# Swapping side chains on a minibinder for ThiS

The target is the sulfur carrier protein ThiS from Sphingomonadales.

Target sequence: MEKPYMAAGRQAQRRLMVYDGTASIRVNGSHRRVRQGMTVAELALELGLEPTRVAVERNLEIVPRSTLAEVVIQDGDDFEIVTFVGGG

Starting minibinder: MKLSKKELKELLEEVKVIFSSRLEKLREAREDEENDKEEIKEMAEQLKKRIEAWEEYFKEQAGDDKEKKELVEEVFELLKKIVEKVMKEAQ

Every structure and effect described here is a computer prediction, with nothing measured in a lab.

## Asparagine in place of Ile18

The first candidate puts asparagine in place of Ile18, on the binder's first helix, and predicted affinity increases sharply. Isoleucine rests against the target's Val82, whereas asparagine makes a hydrogen bond to the target's Glu80. A hydrogen bond also appears between the binder's Trp54 and the target's Glu57.

Asparagine is close to isoleucine in size, but its amide can donate hydrogen bonds, which probably suits a spot where a nonpolar patch meets an acidic one. This candidate becomes the baseline, the design that further swaps build on and are compared with.

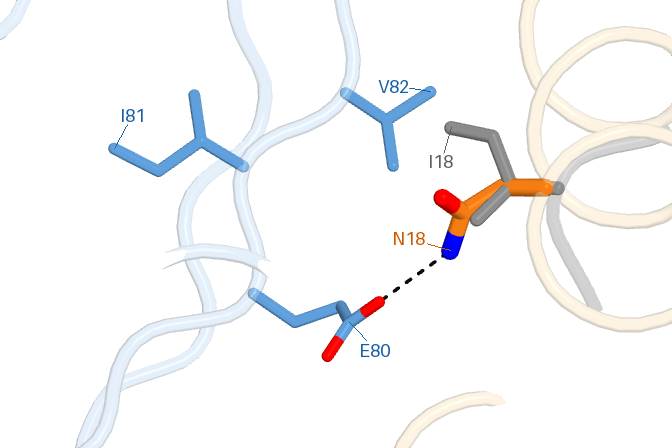
Asparagine (orange) in place of Ile18 (gray), with the target's Glu80, Ile81 and Val82 in blue. The close-ups each come from a single predicted structure, whose polar contacts are dashed; only those that persist from model to model count as bonds in the text.

## Histidine in place of Val15

With histidine in place of Val15, the design is predicted to bind much more weakly. Valine, on the first helix, lies against the target's Val82. The histidine version cannot be placed reliably on the target, so its contacts are unknown, but a larger, more polar ring may fit poorly where two small nonpolar side chains meet. Val15 stays.

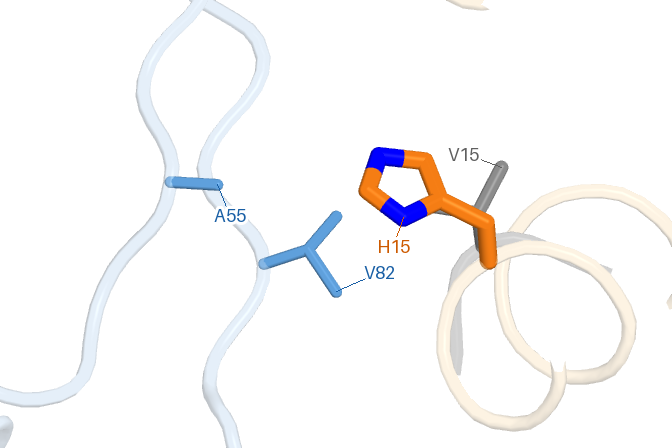
Histidine in place of Val15, shown with the target's Ala55 and Val82.

## Asparagine in place of Arg22, leucine in place of Arg50

This candidate combines asparagine in place of Arg22 with leucine in place of Arg50, and the predicted effect is strongly negative. In the baseline, Arg22 on the first helix touches the target's Asn28 and forms a salt bridge with its Glu80. Arg50, on the second helix, pairs with the target's Glu57, Asp78 and Glu80, hydrogen bonds to the Asp78 backbone and leans on Leu60.

No dependable arrangement of the complex emerges after the swaps. Losing positive charge opposite an acidic cluster is a likely cause, though the blame cannot be divided between them. Neither is kept.

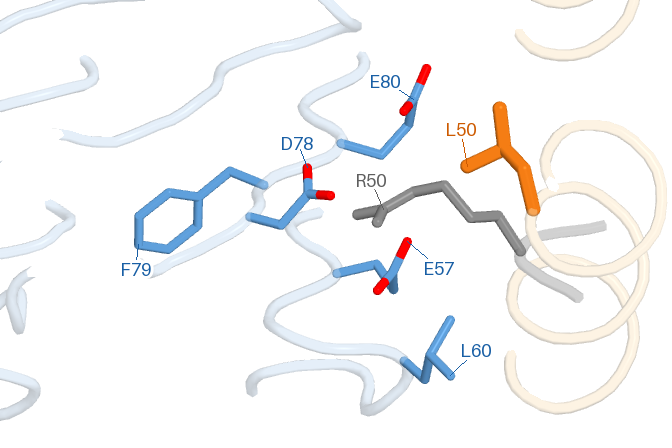
Leucine in place of Arg50, overlaid on the baseline's pose, with the target's Glu57, Leu60, Asp78 and Glu80.

## Glutamate in place of Leu11

Glutamate in place of Leu11 is predicted to diminish binding greatly. This first-helix leucine sits against the target's Ala55, Val82 and Phe84, all nonpolar, and with glutamate the binder's position becomes uncertain. Burying a carboxylate there would probably strip away its water without offering a polar partner. The baseline keeps leucine.

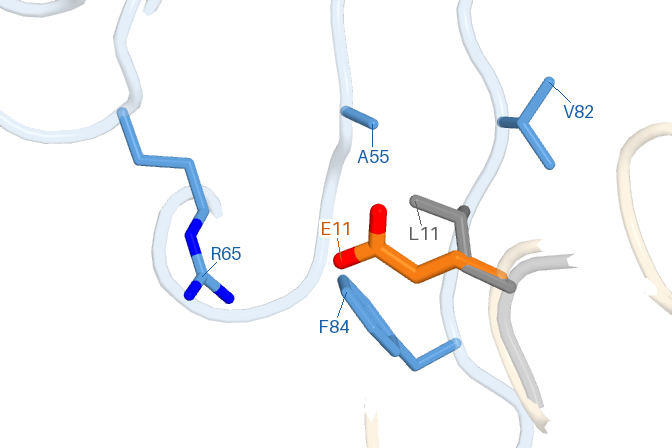
Glutamate in place of Leu11, overlaid on the baseline's pose, with the target's Ala55, Arg65, Val82 and Phe84.

## Aspartate in place of Glu10

Predicted affinity is essentially unchanged with aspartate in place of Glu10. The glutamate, on the first helix, only grazes the target's Arg53 and Val85, and the shorter aspartate makes no lasting contact. Those glancing contacts appear to contribute little, and the swap is not adopted.

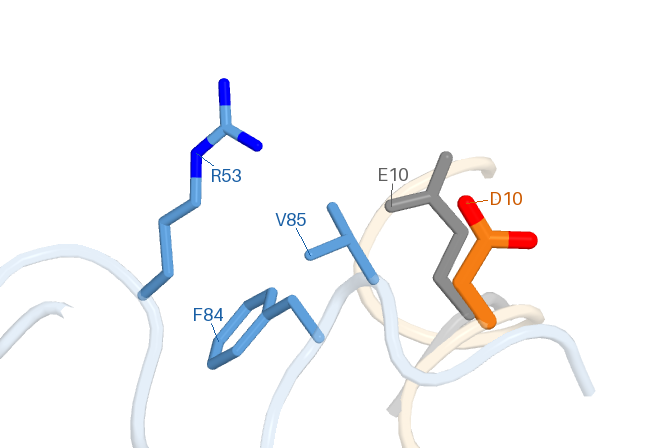
Aspartate in place of Glu10, shown with the target's Arg53, Phe84 and Val85.

## Lysine in place of Phe19

The candidate with lysine in place of Phe19 is predicted to bind far worse. The phenylalanine ring extends from the first helix to lie against the target's Glu80. Lysine could in principle pair with that acid, yet the prediction settles on no trustworthy complex. The ring may provide a broad packing surface, or support the binder's own helices, in a way that a flexible charged chain cannot. Phe19 remains.

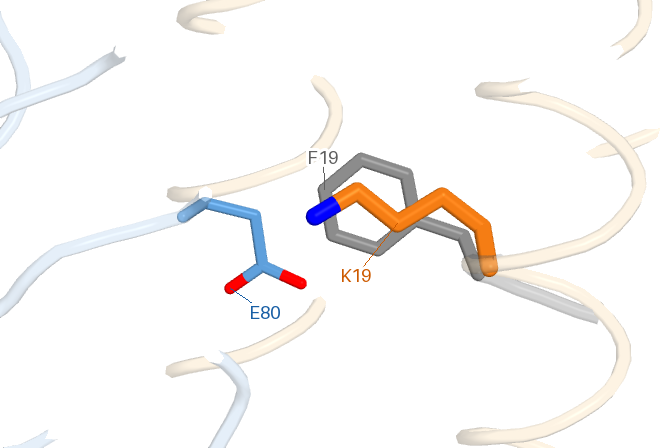
Lysine in place of Phe19, overlaid on the baseline's pose, with the target's Glu80.

## Serine in place of Glu14

Serine in place of Glu14 is predicted to boost binding. Glutamate at this first-helix position rests on the target's Val82 and Val85, while serine hydrogen bonds to the backbone of the target's Thr83. The gain plausibly comes from taking a charge off a nonpolar surface and giving a strand's backbone a small polar partner. Ser14 joins Asn18 in the baseline.

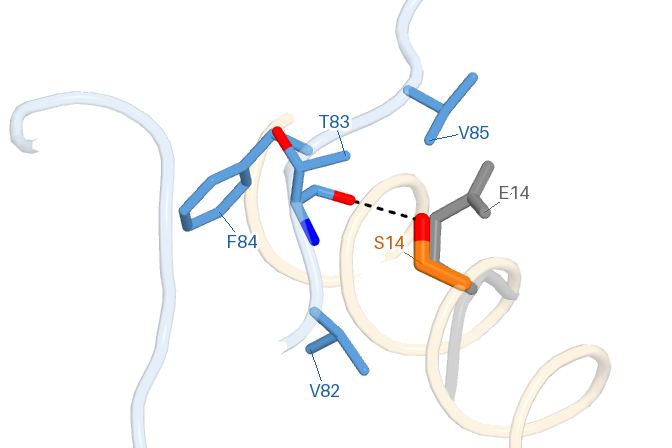
Serine in place of Glu14, shown with the target's Val82, Thr83, Phe84 and Val85.

## Glutamate in place of Met43

Putting glutamate in place of Met43 leaves predicted binding about where it was. Methionine, on the second helix, has no consistent contact with the target, while glutamate forms a salt bridge with the target's Arg26. Exposed ion pairs often earn little because water competes for both charges, which may be the case here. Methionine is retained.

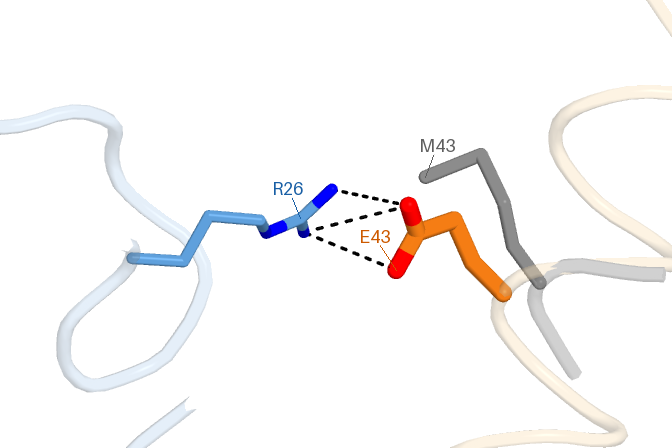
Glutamate in place of Met43, shown with the target's Arg26.

## Threonine in place of Arg50

With threonine in place of Arg50, predicted affinity decreases. Threonine touches the target's Glu80 but gives up arginine's salt bridges to Glu57, Asp78 and Glu80, along with the backbone hydrogen bond and the Leu60 contact. A short, neutral side chain seems unable to serve this acidic cluster, so the baseline is unchanged.

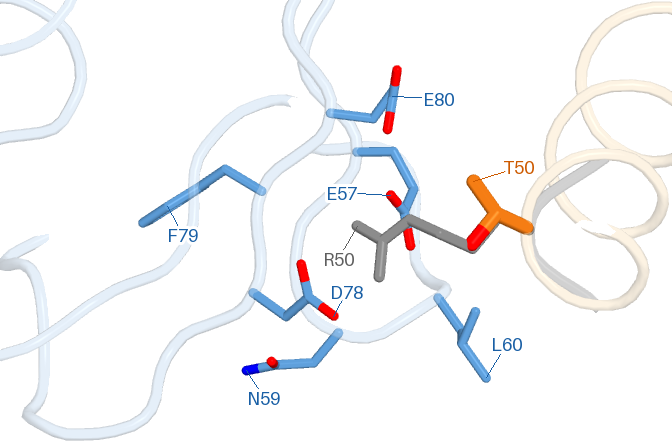
Threonine in place of Arg50, shown with the target's Glu57, Leu60, Asp78 and Glu80.

## Tyrosine in place of Gln46

The predicted effect of tyrosine in place of Gln46 is neutral. Glutamine, on the second helix, makes no persistent contact. Tyrosine reaches the target's Leu60, and the binder's Arg50 gains some packing against the target's Glu80. The contacts do not explain why these additions bring no benefit, and Gln46 stays.

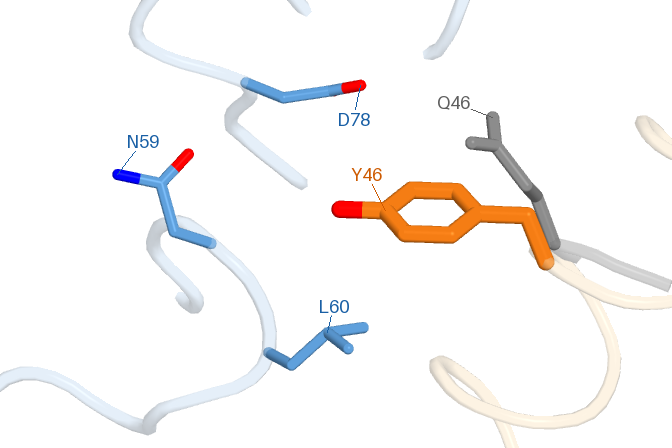
Tyrosine in place of Gln46, shown with the target's Asn59, Leu60 and Asp78.

## Valine in place of Ala53, aspartate in place of Glu84

A candidate carrying valine in place of Ala53 and aspartate in place of Glu84 is predicted to bind about as well as the baseline. On the second helix, alanine touches the target's Leu60, and valine extends that contact to Ile62. Binder position 84, on the third helix, stays out of the interface with either acid. The binder's Glu10 also picks up a contact with the target's Phe84.

There appears to be room for a slightly larger nonpolar group at position 53, but neither swap is carried forward.

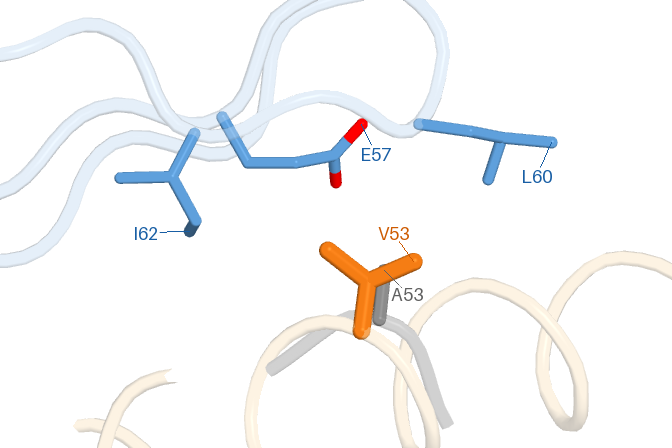
Valine in place of Ala53, shown with the target's Glu57, Leu60 and Ile62.

## Valine in place of Ser14, lysine in place of Ala53

Together, valine in place of Ser14 and lysine in place of Ala53 are predicted to diminish binding severely. Valine trades serine's hydrogen bond to the target's Thr83 backbone for packing against Val82. Lysine keeps alanine's contact with the target's Leu60 and adds Ile62. Meanwhile, the binder's Asn18 loses both its hydrogen bond to the target's Glu80 and its contact with Val82.

A branched valine might nudge the first helix out of position, and lysine brings a charge to a nonpolar patch. Either or both could be responsible, and both are dropped.

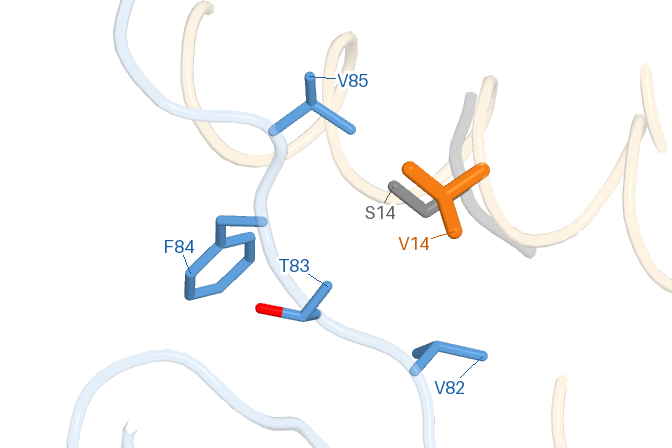
Valine in place of Ser14, shown with the target's Val82, Thr83, Phe84 and Val85.

## Aspartate in place of Glu10, lysine in place of Arg50

With aspartate in place of Glu10 and lysine in place of Arg50, the design is predicted to bind more tightly. In the current baseline Glu10 forms a salt bridge with the target's Arg53, whereas aspartate sits against the target's Val85. Lysine preserves the salt bridges to the target's Glu57, Asp78 and Glu80 and the contact with Leu60, though it loses arginine's packing and backbone hydrogen bond at Asp78.

Lysine thus supplies the charge and reach that threonine lacks, but the contacts do not show why the pair comes out ahead. Aspartate alone is neutral on an earlier baseline, which hints at lysine without isolating it. Both swaps enter the baseline.

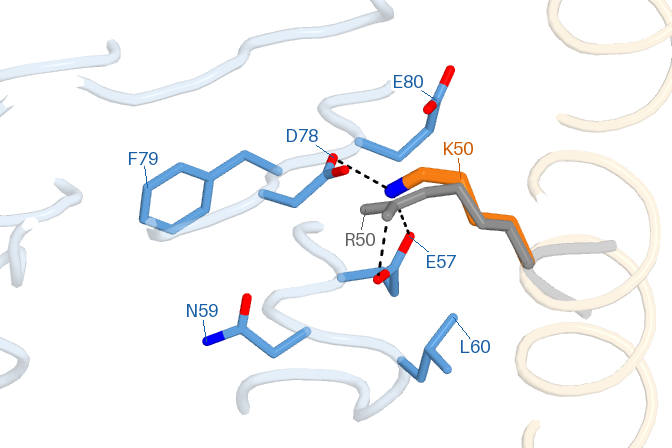
Lysine in place of Arg50, shown with the target's Glu57, Leu60, Asp78 and Glu80.

## Phenylalanine in place of Arg22

When the binder has phenylalanine in place of Arg22, predicted affinity decreases steeply. Arginine's salt bridge with the target's Glu80 and its contact with Asn28 give way to a ring resting on the target's Gly29. That modest packing is probably a poor exchange for a charge partner beside the acidic cluster. Arg22 is kept.

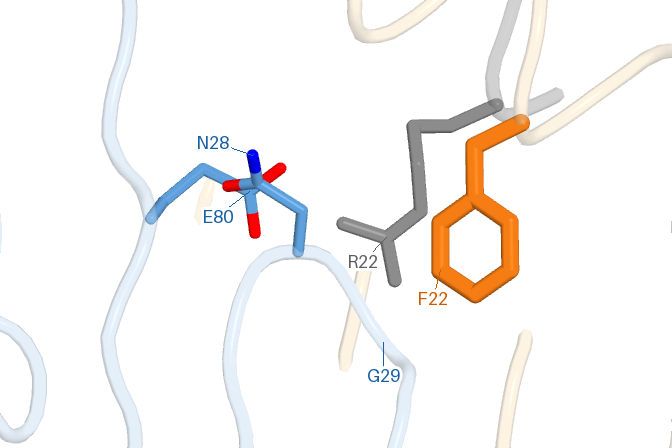
Phenylalanine in place of Arg22, shown with the target's Asn28, Gly29 and Glu80.

## Tyrosine in place of Gln46, phenylalanine in place of Trp54

Pairing tyrosine in place of Gln46 with phenylalanine in place of Trp54 has a large negative effect on predicted binding. Gln46 now just brushes the target's Leu60 and Asp78, while tyrosine packs against Asp78 and hydrogen bonds to it. Trp54, on the second helix, spreads across the target's Ala55, Val56, Glu57, Ile62, Glu80 and Val82. Phenylalanine reaches all of these except Val56.

Since tyrosine alone is neutral on an earlier baseline, suspicion falls on phenylalanine, which fills less space and lacks tryptophan's hydrogen bond donor. That swap is not tested alone, however. The baseline takes neither.

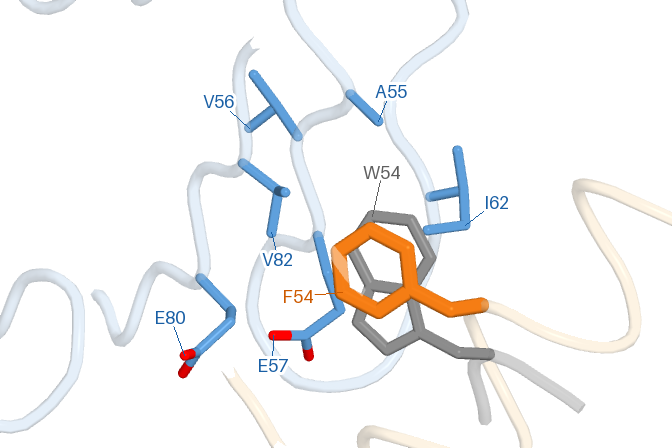
Phenylalanine in place of Trp54, shown with the target's Ala55, Val56, Glu57, Ile62, Glu80 and Val82.

## Asparagine in place of Glu77

Asparagine in place of Glu77 makes no appreciable difference to predicted affinity. Neither side chain at this third-helix position holds a contact with the target, which likely explains why removing the charge matters so little. Glu77 stays.

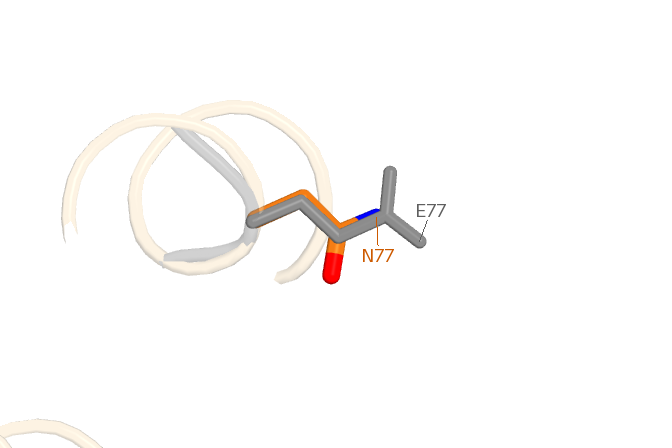
Asparagine in place of Glu77, with no target residue near enough to draw.

## The final design

The best design overall has aspartate in place of Glu10, serine in place of Glu14, asparagine in place of Ile18 and lysine in place of Arg50. It is predicted to bind far better than the starting minibinder, and its interface is modelled with confidence.

Final sequence: MKLSKKELKDLLESVKVNFSSRLEKLREAREDEENDKEEIKEMAEQLKKKIEAWEEYFKEQAGDDKEKKELVEEVFELLKKIVEKVMKEAQ

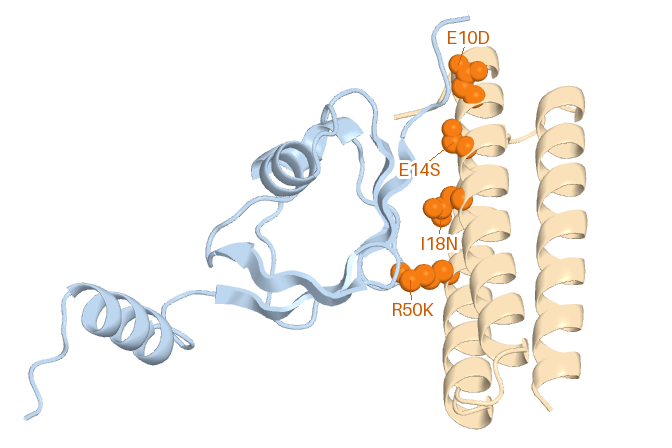
The whole final complex, with the target in pale blue, the binder in pale orange and the side chains that differ from the start as orange spheres.

## What ThiS wants from a binder

The predictions favor a binder whose first two helices cover the target's nonpolar surface. Leu11 meets the target's Ala55 and Phe84, Val15 meets its Val82, and Phe19 lies against its Glu80. On the second helix, the large ring of Trp54 spans neighboring target strands, while Lys49 and Ala53 rest on the target's Leu60 and Tyr57 on its Ile62.

Opposite the target's Glu57, Asp78 and Glu80, the predictions favor long, positively charged side chains: arginine at binder position 22, and lysine or arginine at 50. Compact hydrogen bonding residues suit binder positions 14 and 18. In the final design, Ser14 bonds to the backbone of the target's Thr83 and Val85, and Asn18 bonds to its Glu80 while touching Val82.

The predictions argue against glutamate at binder position 11, histidine at 15, lysine at 19 and loss of the positive charge at 22 or 50. Valine at 14, lysine at 53 and phenylalanine at 54 also warrant caution, though each is seen only in a paired swap. Extra contacts at the rim, from positions 43 and 46, bring no predicted gain by themselves.